# Fitting an antibody to a Cx9C motif protein

A site that mixes hydrocarbon and charge poses a chemical problem. Covering its nonpolar side chains is favorable, but every polar group stripped of water needs a new partner. The target here, the mitochondrial Cx9C motif-containing protein 4 from leotiomyceta, presented such a mixture across its helices and loops, and the binder was an antibody Fv.

Target sequence: MPLKNDIATEQPCHSKACAIQDCLAKNNYSEEKCRSQVDALYDCCNAFYEKNGDDATSVSCPKAHLLRLKMKQRSEERQA

Starting heavy and light chains: VH: EVQLVESGGGLIQPGGSLRLSCAASGFTLFDFEMSWVRQAPGKGLEWVSVIEEDGSTYYADSVKGRFTISRDNSKNTLYLQMSSLRAEDTAVYYCARIIFHLFDYWGQGTMVTVSS VL: DIQMTQSPFTLSASVGDRVTITCRASQSIYDYLNWYQQKPGKAPKLLIYAASRLTSGVPSRFSGSESGTDFTLTISSLQPEDFATYYCQQTYSNPYTFGQGTKVEIK

Modelled complex:
């Protein structure tokens, strides 16, 4: 279970980013096999921006606009 | 599988221009942050440029105003347009994919030699 | 820009020796540090990510550690195939700068 304070820590969403890196390293960098970890990061980053505004930053998170682009792209993949 | 293949290197005179290509296969290039990294003969790795998924670009100070990173989604190809070339730009140029702060795949490199 | 200061530049060691390479960041980068191995004529290979985590297929004799802004790559028992140049790289912020490299020579 990730920490409830993940978006309020010194490194917001860092545990989710690490989980992606670990999954990628184990799966020959196949993002397809790590989609649940990627989705978990995107959910964390979205909550971070909802709480702190789009001008906030976290090294573990895409910029707010890029995050929304990525989440839109994944939503479109699910429609197929 | 994932492959990155650089091309376009060669011998060029100072002041000249050259465009490097990095053909990607096994993934959609547009979905990833992509980078150029160079290595002068007998020297260390030097980061050159990056293009983010949203099209934002960043450059090392040593190449700003002379190099332009770009990509073509229809060809799944990354480019580095180099102009006003100098002898110190002589290097093997690698392209690399970045995913969540990992430079996970690198090309074999293409050699650029800038010499009179 | 974040400077990465790597030492030593060249290291000579015998097979079986413990080898330590150090990288210092000019500011906090947390654990956003990668280590690479590069053999002559080849692209760099990612060994370690997040300061201490081994990529798949990397022998357990390789390890990484951090203390503040000091990062260490250790090879516990040097093997002939470990003859290479090693680089650290910070990925905390662009530009994602590299250390100068450490050439490990056998003997």
């Amino acid at each position: 279970m990730p920490l409830k304070n993940d978006i309020a820590t010194e490194q917001p969403c860092h545990s989710k980013a690490c989980a992606i890196q670990d999954c990628l390293a184990k799966n020959n960098y196949s993002e397809e096999k790590c989609r649940s970890q990627v989705d978990a990061l995107y959910d964390c980053c979205n909550a971070f921006y909802e709480k702190n505004g789009d001008d906030a930053t976290s090294v573990s998170c895409p910029k707010a606009h890029l995050l929304r682009l990525k989440m839109k792209q994944r939503s479109e993949e699910r429609q197929a | 599988e994932v492959q990155l293949v650089e091309s376009g290197g060669g011998l060029i005179q100072p002041g000249g221009s050259l465009r490097l290509s990095c053909a990607a296969s096994g993934f959609t290039l547009f979905d990833f942050e992509m980078s150029w990294v160079r290595q002068a003969p007998g020297k260390g790795l030097e980061w050159v440029s990056v293009i983010e998924e949203d099209g934002s670009t960043y450059y090392a100070d040593s190449v700003k105003g002379r190099f332009t990173i770009s990509r073509d989604n229809s060809k799944n190809t990354l480019y580095l347009q180099m102009s006003s070339l100098r002898a110190e730009d002589t290097a093997v140029y690698y392209c690399a994919r970045i995913i969540f702060h990992l430079f996970d795949y690198w090309g074999q490199g293409t050699m650029v030699t800038v010499s009179s | 820009d974040i400077q990465m200061t790597q030492s030593p530049f060249t290291l000579s060691a015998s097979v079986g020796d413990r080898v330590t390479i150090t990288c210092r960041a000019s500011q906090s980068i947390y654990d956003y540090l990668n280590w690479y191995q590069q053999k002559p004529g080849k692209a760099p290979k990612l060994l370690i990510y997040a300061a201490s985590r081994l990529t798949s297929g990397v022998p357990s004799r390789f390890s990484g550690s951090e203390s503040g802004t000091d990062f260490t790559l250790t090879i516990s028992s040097l093997q002939p195939e470990d003859f290479a140049t090693y680089y650290c790289q910070q990925t905390y912020s662009n530009p994602y700068t590299f250390g100068q490299g450490t050439k490990v020579e056998i003997k």

All structures and all effects on binding described here came from computation, not experiment. Numbering is sequential along each chain rather than by an antibody scheme, and binder residues are marked heavy or light. Each round applied mutations to the running best, initially the starting design, and was compared with it.

## Round 1: Heavy CDR3 and light CDR1

Heavy phenylalanine 100 to tryptophan, heavy leucine 102 to isoleucine and light tyrosine 32 to tryptophan gave a variant predicted to bind far more tightly. It became the running best.

Heavy Phe100 had packed against target Ile20, Val38 and Leu41. Tryptophan kept these contacts and the backbone hydrogen bond to target Gln21, reached Leu24 and Tyr42, and hydrogen-bonded to Glu31. A larger ring with an NH donor plausibly suits a nonpolar patch edged by an acid. Heavy Ile102 gave up target Leu24, while light Trp32 traded a hydrogen bond to target Ser60 for one to Gln11. No mutation could be credited alone.

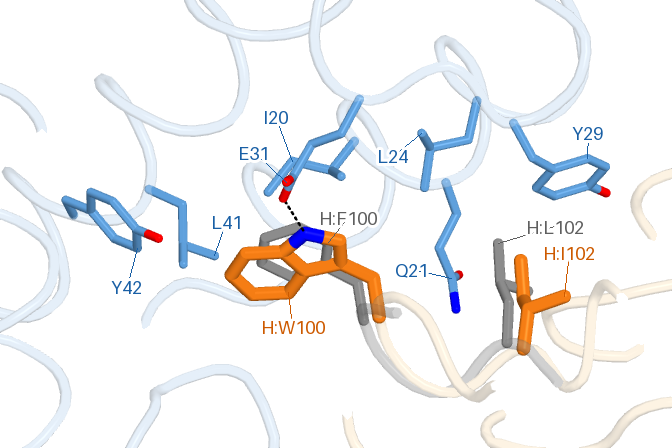
Heavy phenylalanine 100 to tryptophan and leucine 102 to isoleucine near target Ile20, Leu24 and Tyr42, with old side chains gray, new ones orange and target residues blue. Here and below, any dashes link polar atoms that lie close in one sampled model; only those that persist from model to model count as bonds in the text.

## Round 2: Heavy CDR2 and light CDR1

The variant with heavy glutamate 53 to aspartate, light tyrosine 30 to arginine and light aspartate 31 to proline was judged far worse in predicted binding.

Heavy Asp53 formed a salt bridge with target Lys70 but left Leu66. Light Arg30 lost tyrosine's packing on target Glu10 and Gln11, making only a backbone hydrogen bond to Gln11. Light Pro31 rested against target His14 without aspartate's hydrogen bond. These losses apparently outweighed the new charge pair.

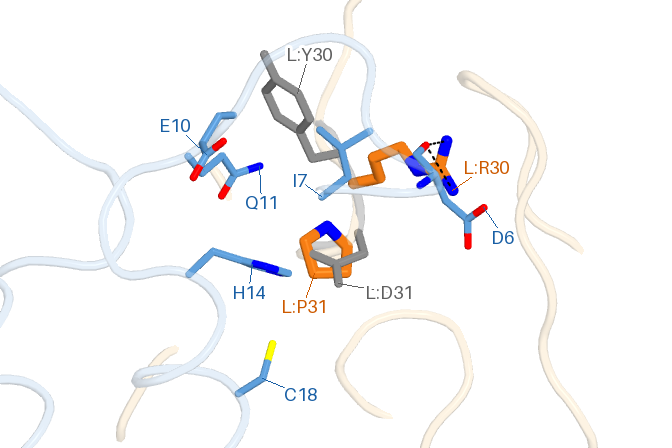
Light tyrosine 30 to arginine and aspartate 31 to proline near target Glu10, Gln11 and His14.

## Round 3: Across the heavy CDRs

With heavy aspartate 31 to asparagine, phenylalanine 32 to tyrosine, serine 56 to aspartate and aspartate 104 to proline, the modelled hold on the target was stronger. All were carried forward.

Heavy Asp56 turned a hydrogen bond with target Lys63 into a salt bridge. The added hydroxyl of heavy Tyr32 reached target Glu31, and heavy Asn31 made a backbone hydrogen bond to target Lys70. Heavy Pro104 still packed on target Tyr29, now joined by heavy Tyr105. Better polar pairing may have helped, though the contributions were not separated.

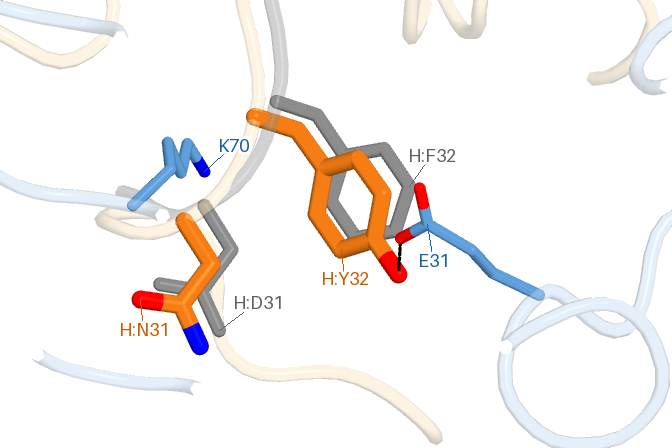
Heavy aspartate 31 to asparagine and phenylalanine 32 to tyrosine near target Glu31 and Lys70.

## Round 4: Heavy CDR3

Heavy isoleucine 99 to lysine, tryptophan 100 to arginine and proline 104 to serine were predicted to loosen binding greatly.

The complex could not be modelled reliably, so the new contacts were unknown. The original residues had covered target Leu24, Tyr29 and the patch around Ile20 and Leu41. Placing positive charges against so much hydrocarbon would probably cost more in desolvation than nearby target Glu31 could repay.

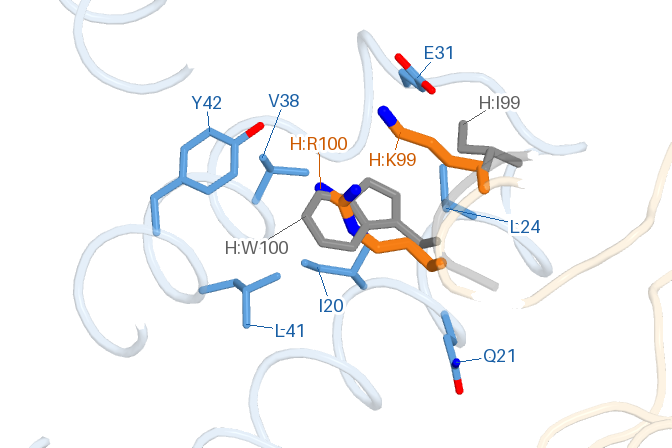
Heavy tryptophan 100 to arginine and isoleucine 99 to lysine near target Ile20, Leu24, Glu31 and Leu41.

## Round 5: Adjacent heavy CDR3 positions

Heavy histidine 101 to leucine and isoleucine 102 to phenylalanine made computed binding far worse.

Histidine had packed on target Val59 and hydrogen-bonded to its backbone. Leucine, whose side chain cannot form that bond, only grazed it. Heavy Phe102 added contact with target Leu24, but heavy Ile99 lost its own, so the bigger ring may simply have displaced a neighbor.

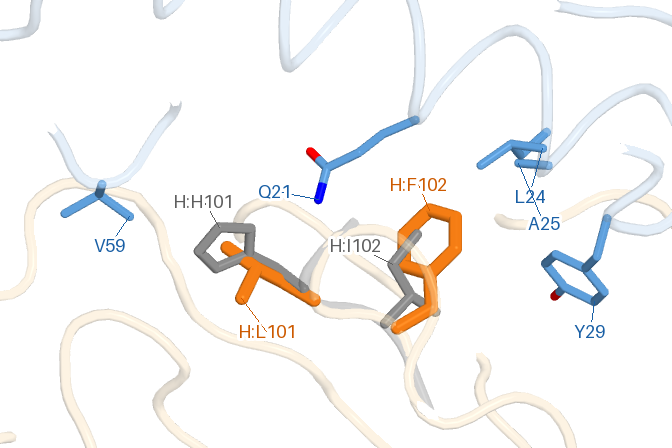
Heavy isoleucine 102 to phenylalanine and histidine 101 to leucine near target Leu24, Tyr29 and Val59.

## Round 6: Heavy CDR2, light CDR1 and light CDR2

In the variant with heavy aspartate 54 to glutamine, light tyrosine 30 to asparagine and light arginine 53 to histidine, the predicted hold was much weaker.

Heavy Gln54 lost the salt bridge to target Lys63 and the hydrogen bond to His65. Light His53 reduced a salt bridge with target Asp22 to a hydrogen bond. Light Asn30 contacted target Lys4 and Gln11 but left Glu10. Giving up complementary charges on both chains was a likely cost.

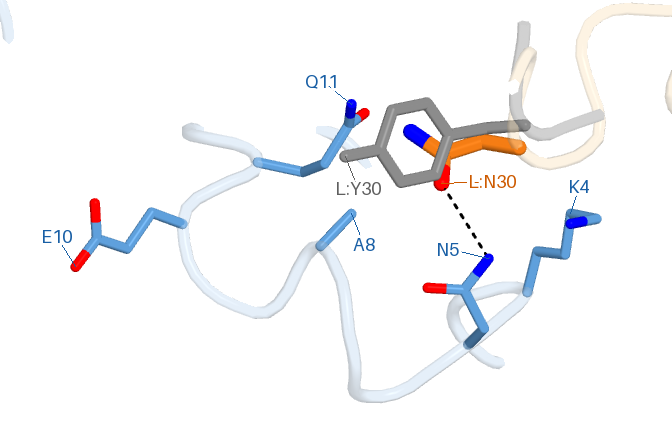
Light tyrosine 30 to asparagine near target Lys4, Glu10 and Gln11.

## Round 7: Both CDR3 loops and light CDR1

Heavy histidine 101 to valine and tyrosine 105 to asparagine, with light tyrosine 30 to tryptophan and tyrosine 92 to serine, were predicted to bind the target far more loosely.

Heavy Val101 and light Ser92 both largely withdrew from target Val59. Heavy Asn105 lost the packing on target Tyr29 and the hydrogen bond to the Asn28 backbone. The smaller side chains seemed unable to reach. Light Trp30 retained packing on target Glu10 and Gln11, but not the hydrogen bond to Glu10.

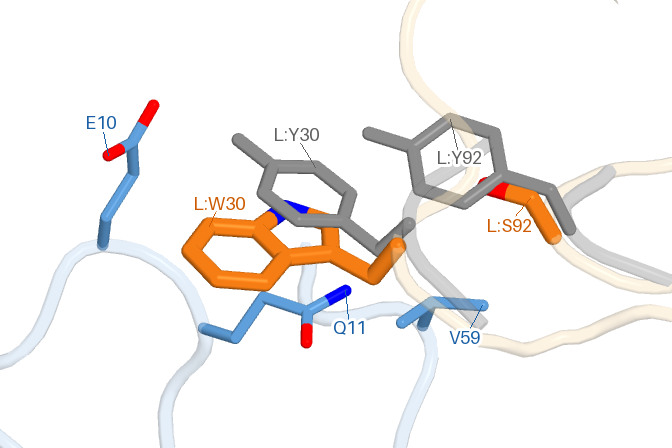
Light tyrosine 30 to tryptophan and tyrosine 92 to serine near target Glu10, Gln11 and Val59.

## Round 8: Heavy CDR3 and light CDR1

Heavy isoleucine 99 to arginine, histidine 101 to phenylalanine and isoleucine 102 to histidine were combined with light aspartate 31 to histidine. Predicted binding was much worse.

Heavy Arg99 gained a salt bridge with target Glu31, but left Leu24 and approached the like-charged Lys70. Heavy Phe101 lost the bond to the target Val59 backbone, as leucine and valine had, suggesting that a ring alone could not replace histidine. Heavy His102 and light His31 kept their predecessors' partners.

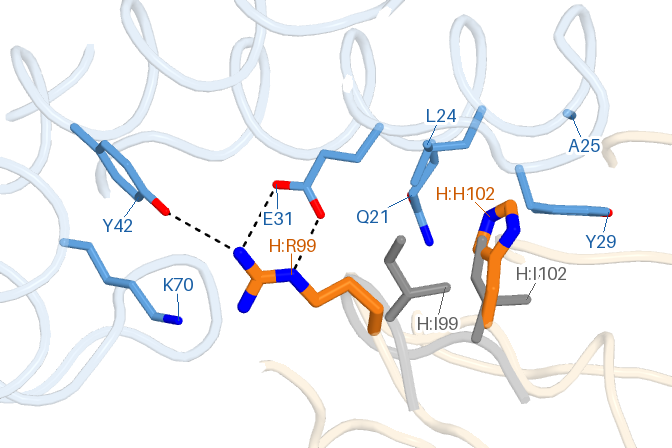
Heavy isoleucine 99 to arginine and isoleucine 102 to histidine near target Leu24, Tyr29, Glu31 and Lys70.

## Round 9: Heavy CDR2, light CDR1 and light CDR2

With heavy glutamate 52 to aspartate, light aspartate 31 to valine and light arginine 53 to threonine, the modelled hold weakened greatly.

Heavy Asp52 preserved the salt bridge to target Lys63, which points toward the light chain as the likelier cause. Light Val31 could not hydrogen-bond to target His14, and short, neutral light Thr53 scarcely reached target Asp22.

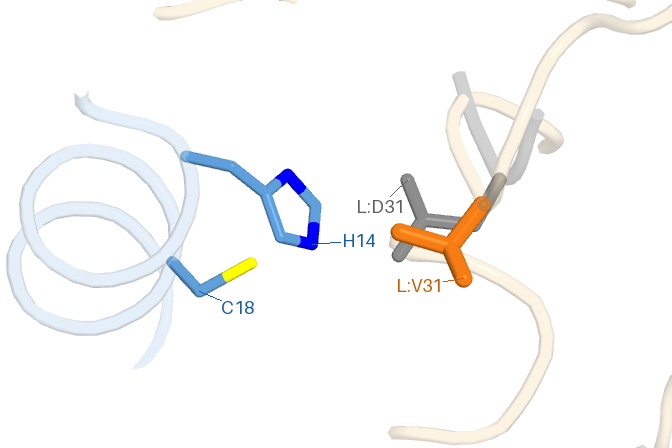
Light aspartate 31 to valine near target His14 and Cys18.

## Round 10: Heavy CDR3 and light CDR1

Heavy tyrosine 105 to leucine, light aspartate 31 to serine and light tryptophan 32 to tyrosine gave far looser predicted binding.

Heavy Leu105 lost touch with target Asn28 and Tyr29. Light Ser31, though polar, made no lasting contact. Light Tyr32 regained its bond to target Ser60 but gave up Gln11 and His14. Target His14 thus lost both light-chain neighbors, which may have contributed.

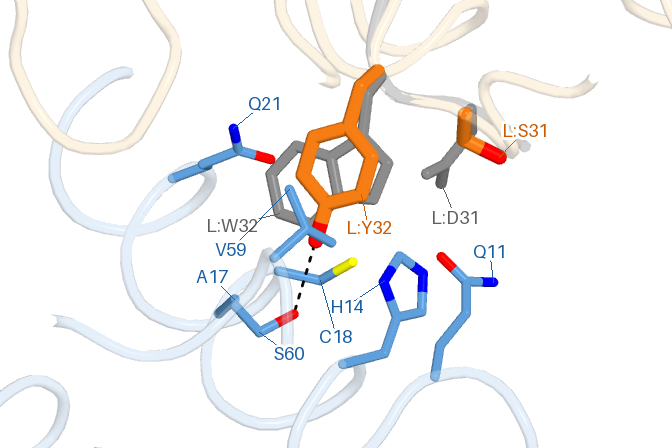
Light tryptophan 32 to tyrosine and aspartate 31 to serine near target Gln11, His14, Val59 and Ser60.

## Round 11: Light CDR1 and framework

The variant with light tyrosine 30 to lysine and tyrosine 49 to phenylalanine was judged worse in computed binding.

Light Lys30 formed a salt bridge with target Glu10 but no longer packed against it. Light Phe49 kept its packing on target Gln21, Asp22 and Ala25, yet lacked the hydroxyl that had bonded to Asp22. Tyrosine's pairing of ring and hydroxyl may have mattered at either position.

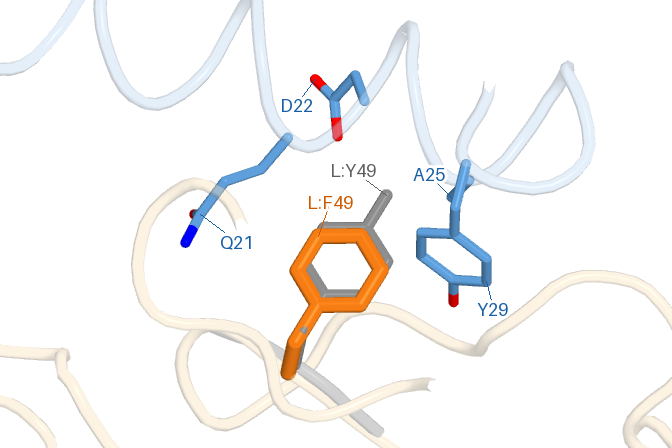
Light tyrosine 49 to phenylalanine near target Gln21, Asp22 and Ala25.

## Round 12: Heavy CDR1 and light CDR2

Heavy asparagine 31 to glutamate and light serine 56 to methionine left the predicted hold essentially unchanged, and neither was kept.

Heavy position 31 still bonded to target Lys70 through backbone, an interaction that needs no particular side chain. Light Met56 reached target Lys26, where serine had only brushed Ala25, with no evident net benefit.

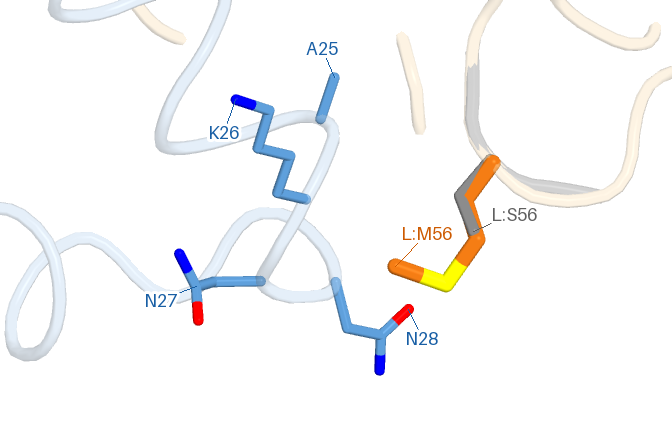
Light serine 56 to methionine near target Ala25 and Lys26.

## Round 13: Heavy CDR1 and light CDR2

With heavy glutamate 33 to aspartate and light threonine 55 to asparagine, the binder was predicted to bind more tightly. It became the running best.

Light Asn55 kept threonine's hydrogen bond to target Tyr29 and added packing, perhaps because the amide reaches farther. Heavy position 33 had no stable target contact before or after, though an indirect effect remained possible. The gain came despite heavy Asn31 losing its bond to target Lys70 and heavy Ile99 leaving target Glu31.

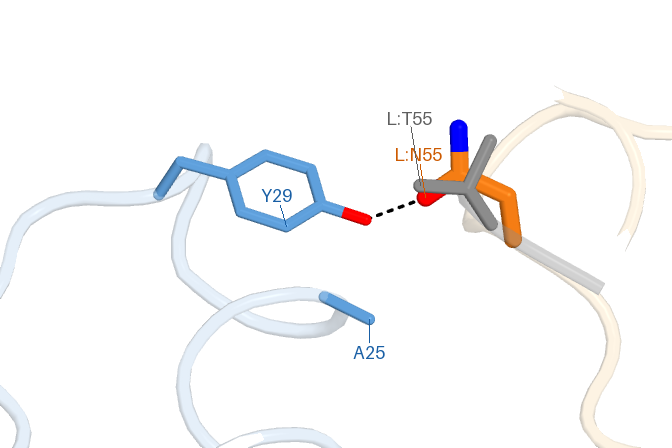
Light threonine 55 to asparagine near target Ala25 and Tyr29.

## Round 14: Heavy CDR2 and CDR3

Heavy tyrosine 58 to phenylalanine and arginine 97 to tyrosine gave about equivalent computed binding and were not retained.

Heavy position 58 went from grazing target Lys63 to no consistent contact, and position 97 only skimmed target Tyr29 either way. Both seemed marginal, and a regained bond from heavy Tyr32 to target Glu31 brought no clear advantage.

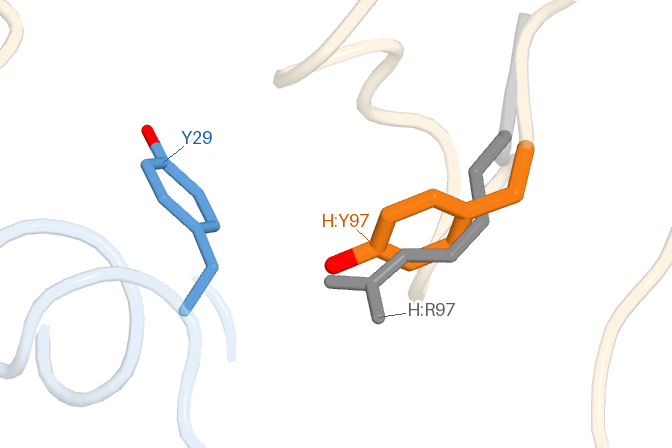
Heavy arginine 97 to tyrosine near target Tyr29.

## Round 15: Heavy CDR1 and CDR3

With heavy phenylalanine 30 to arginine and isoleucine 102 to leucine, the modelled hold was about the same, so the running best stood.

Heavy position 30 remained without a regular partner. Heavy Leu102 packed on target Gln21 and Tyr29 as isoleucine had, suggesting that the other mutations in round 1 supplied most of that gain.

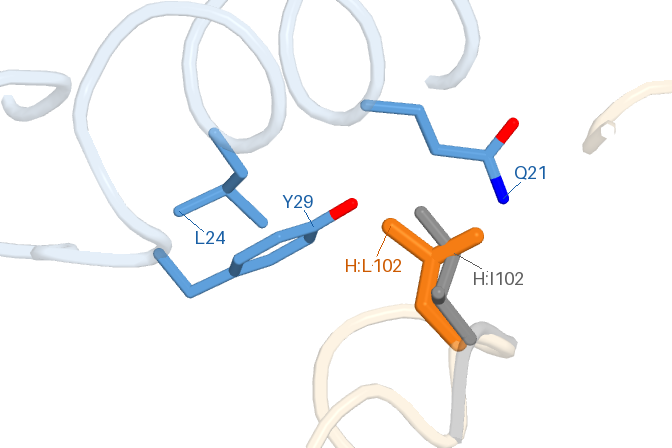
Heavy isoleucine 102 to leucine near target Gln21, Leu24 and Tyr29.

## What the target wants

The overall best design came from round 13 and included the mutations of rounds 1 and 3. It was predicted to bind far better than the start, with a confidently modelled interface.

Final sequences: VH: EVQLVESGGGLIQPGGSLRLSCAASGFTLFNYDMSWVRQAPGKGLEWVSVIEEDGDTYYADSVKGRFTISRDNSKNTLYLQMSSLRAEDTAVYYCARIIWHIFPYWGQGTMVTVSS VL: DIQMTQSPFTLSASVGDRVTITCRASQSIYDWLNWYQQKPGKAPKLLIYAASRLNSGVPSRFSGSESGTDFTLTISSLQPEDFATYYCQQTYSNPYTFGQGTKVEIK

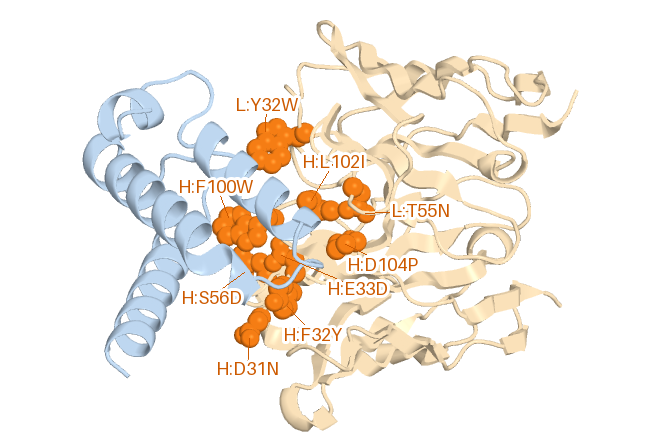
The final complex, with the target pale blue, the binder pale orange and side chains that differ from the start as orange spheres.

Because mutations came in groups, individual preferences remain inferences. The predictions favor a largely nonpolar heavy CDR3: Trp100 on the target's Ile20, Leu24, Val38, Leu41 and Tyr42 patch, Ile99 beside it, and isoleucine or leucine at 102. They favor heavy His101 and Tyr105 for bonding to the backbone of target Val59 and Asn28, with heavy Pro104 and light Asn55 against target Tyr29.

Around this core, they favor acids at heavy 52, 53, 54 and 56 facing target Lys63 and Lys70, and light Arg53 and Tyr49 facing target Asp22. Light Tyr30, Asp31 and Trp32 pair with target Glu10, Gln11 and His14, while light Tyr92 covers target Val59.

The predictions argue against positive charges at heavy 99 and 100, purely nonpolar replacements for heavy His101, and shrinking the contacting aromatics. A new salt bridge did not rescue variants that also gave up established packing and hydrogen bonds.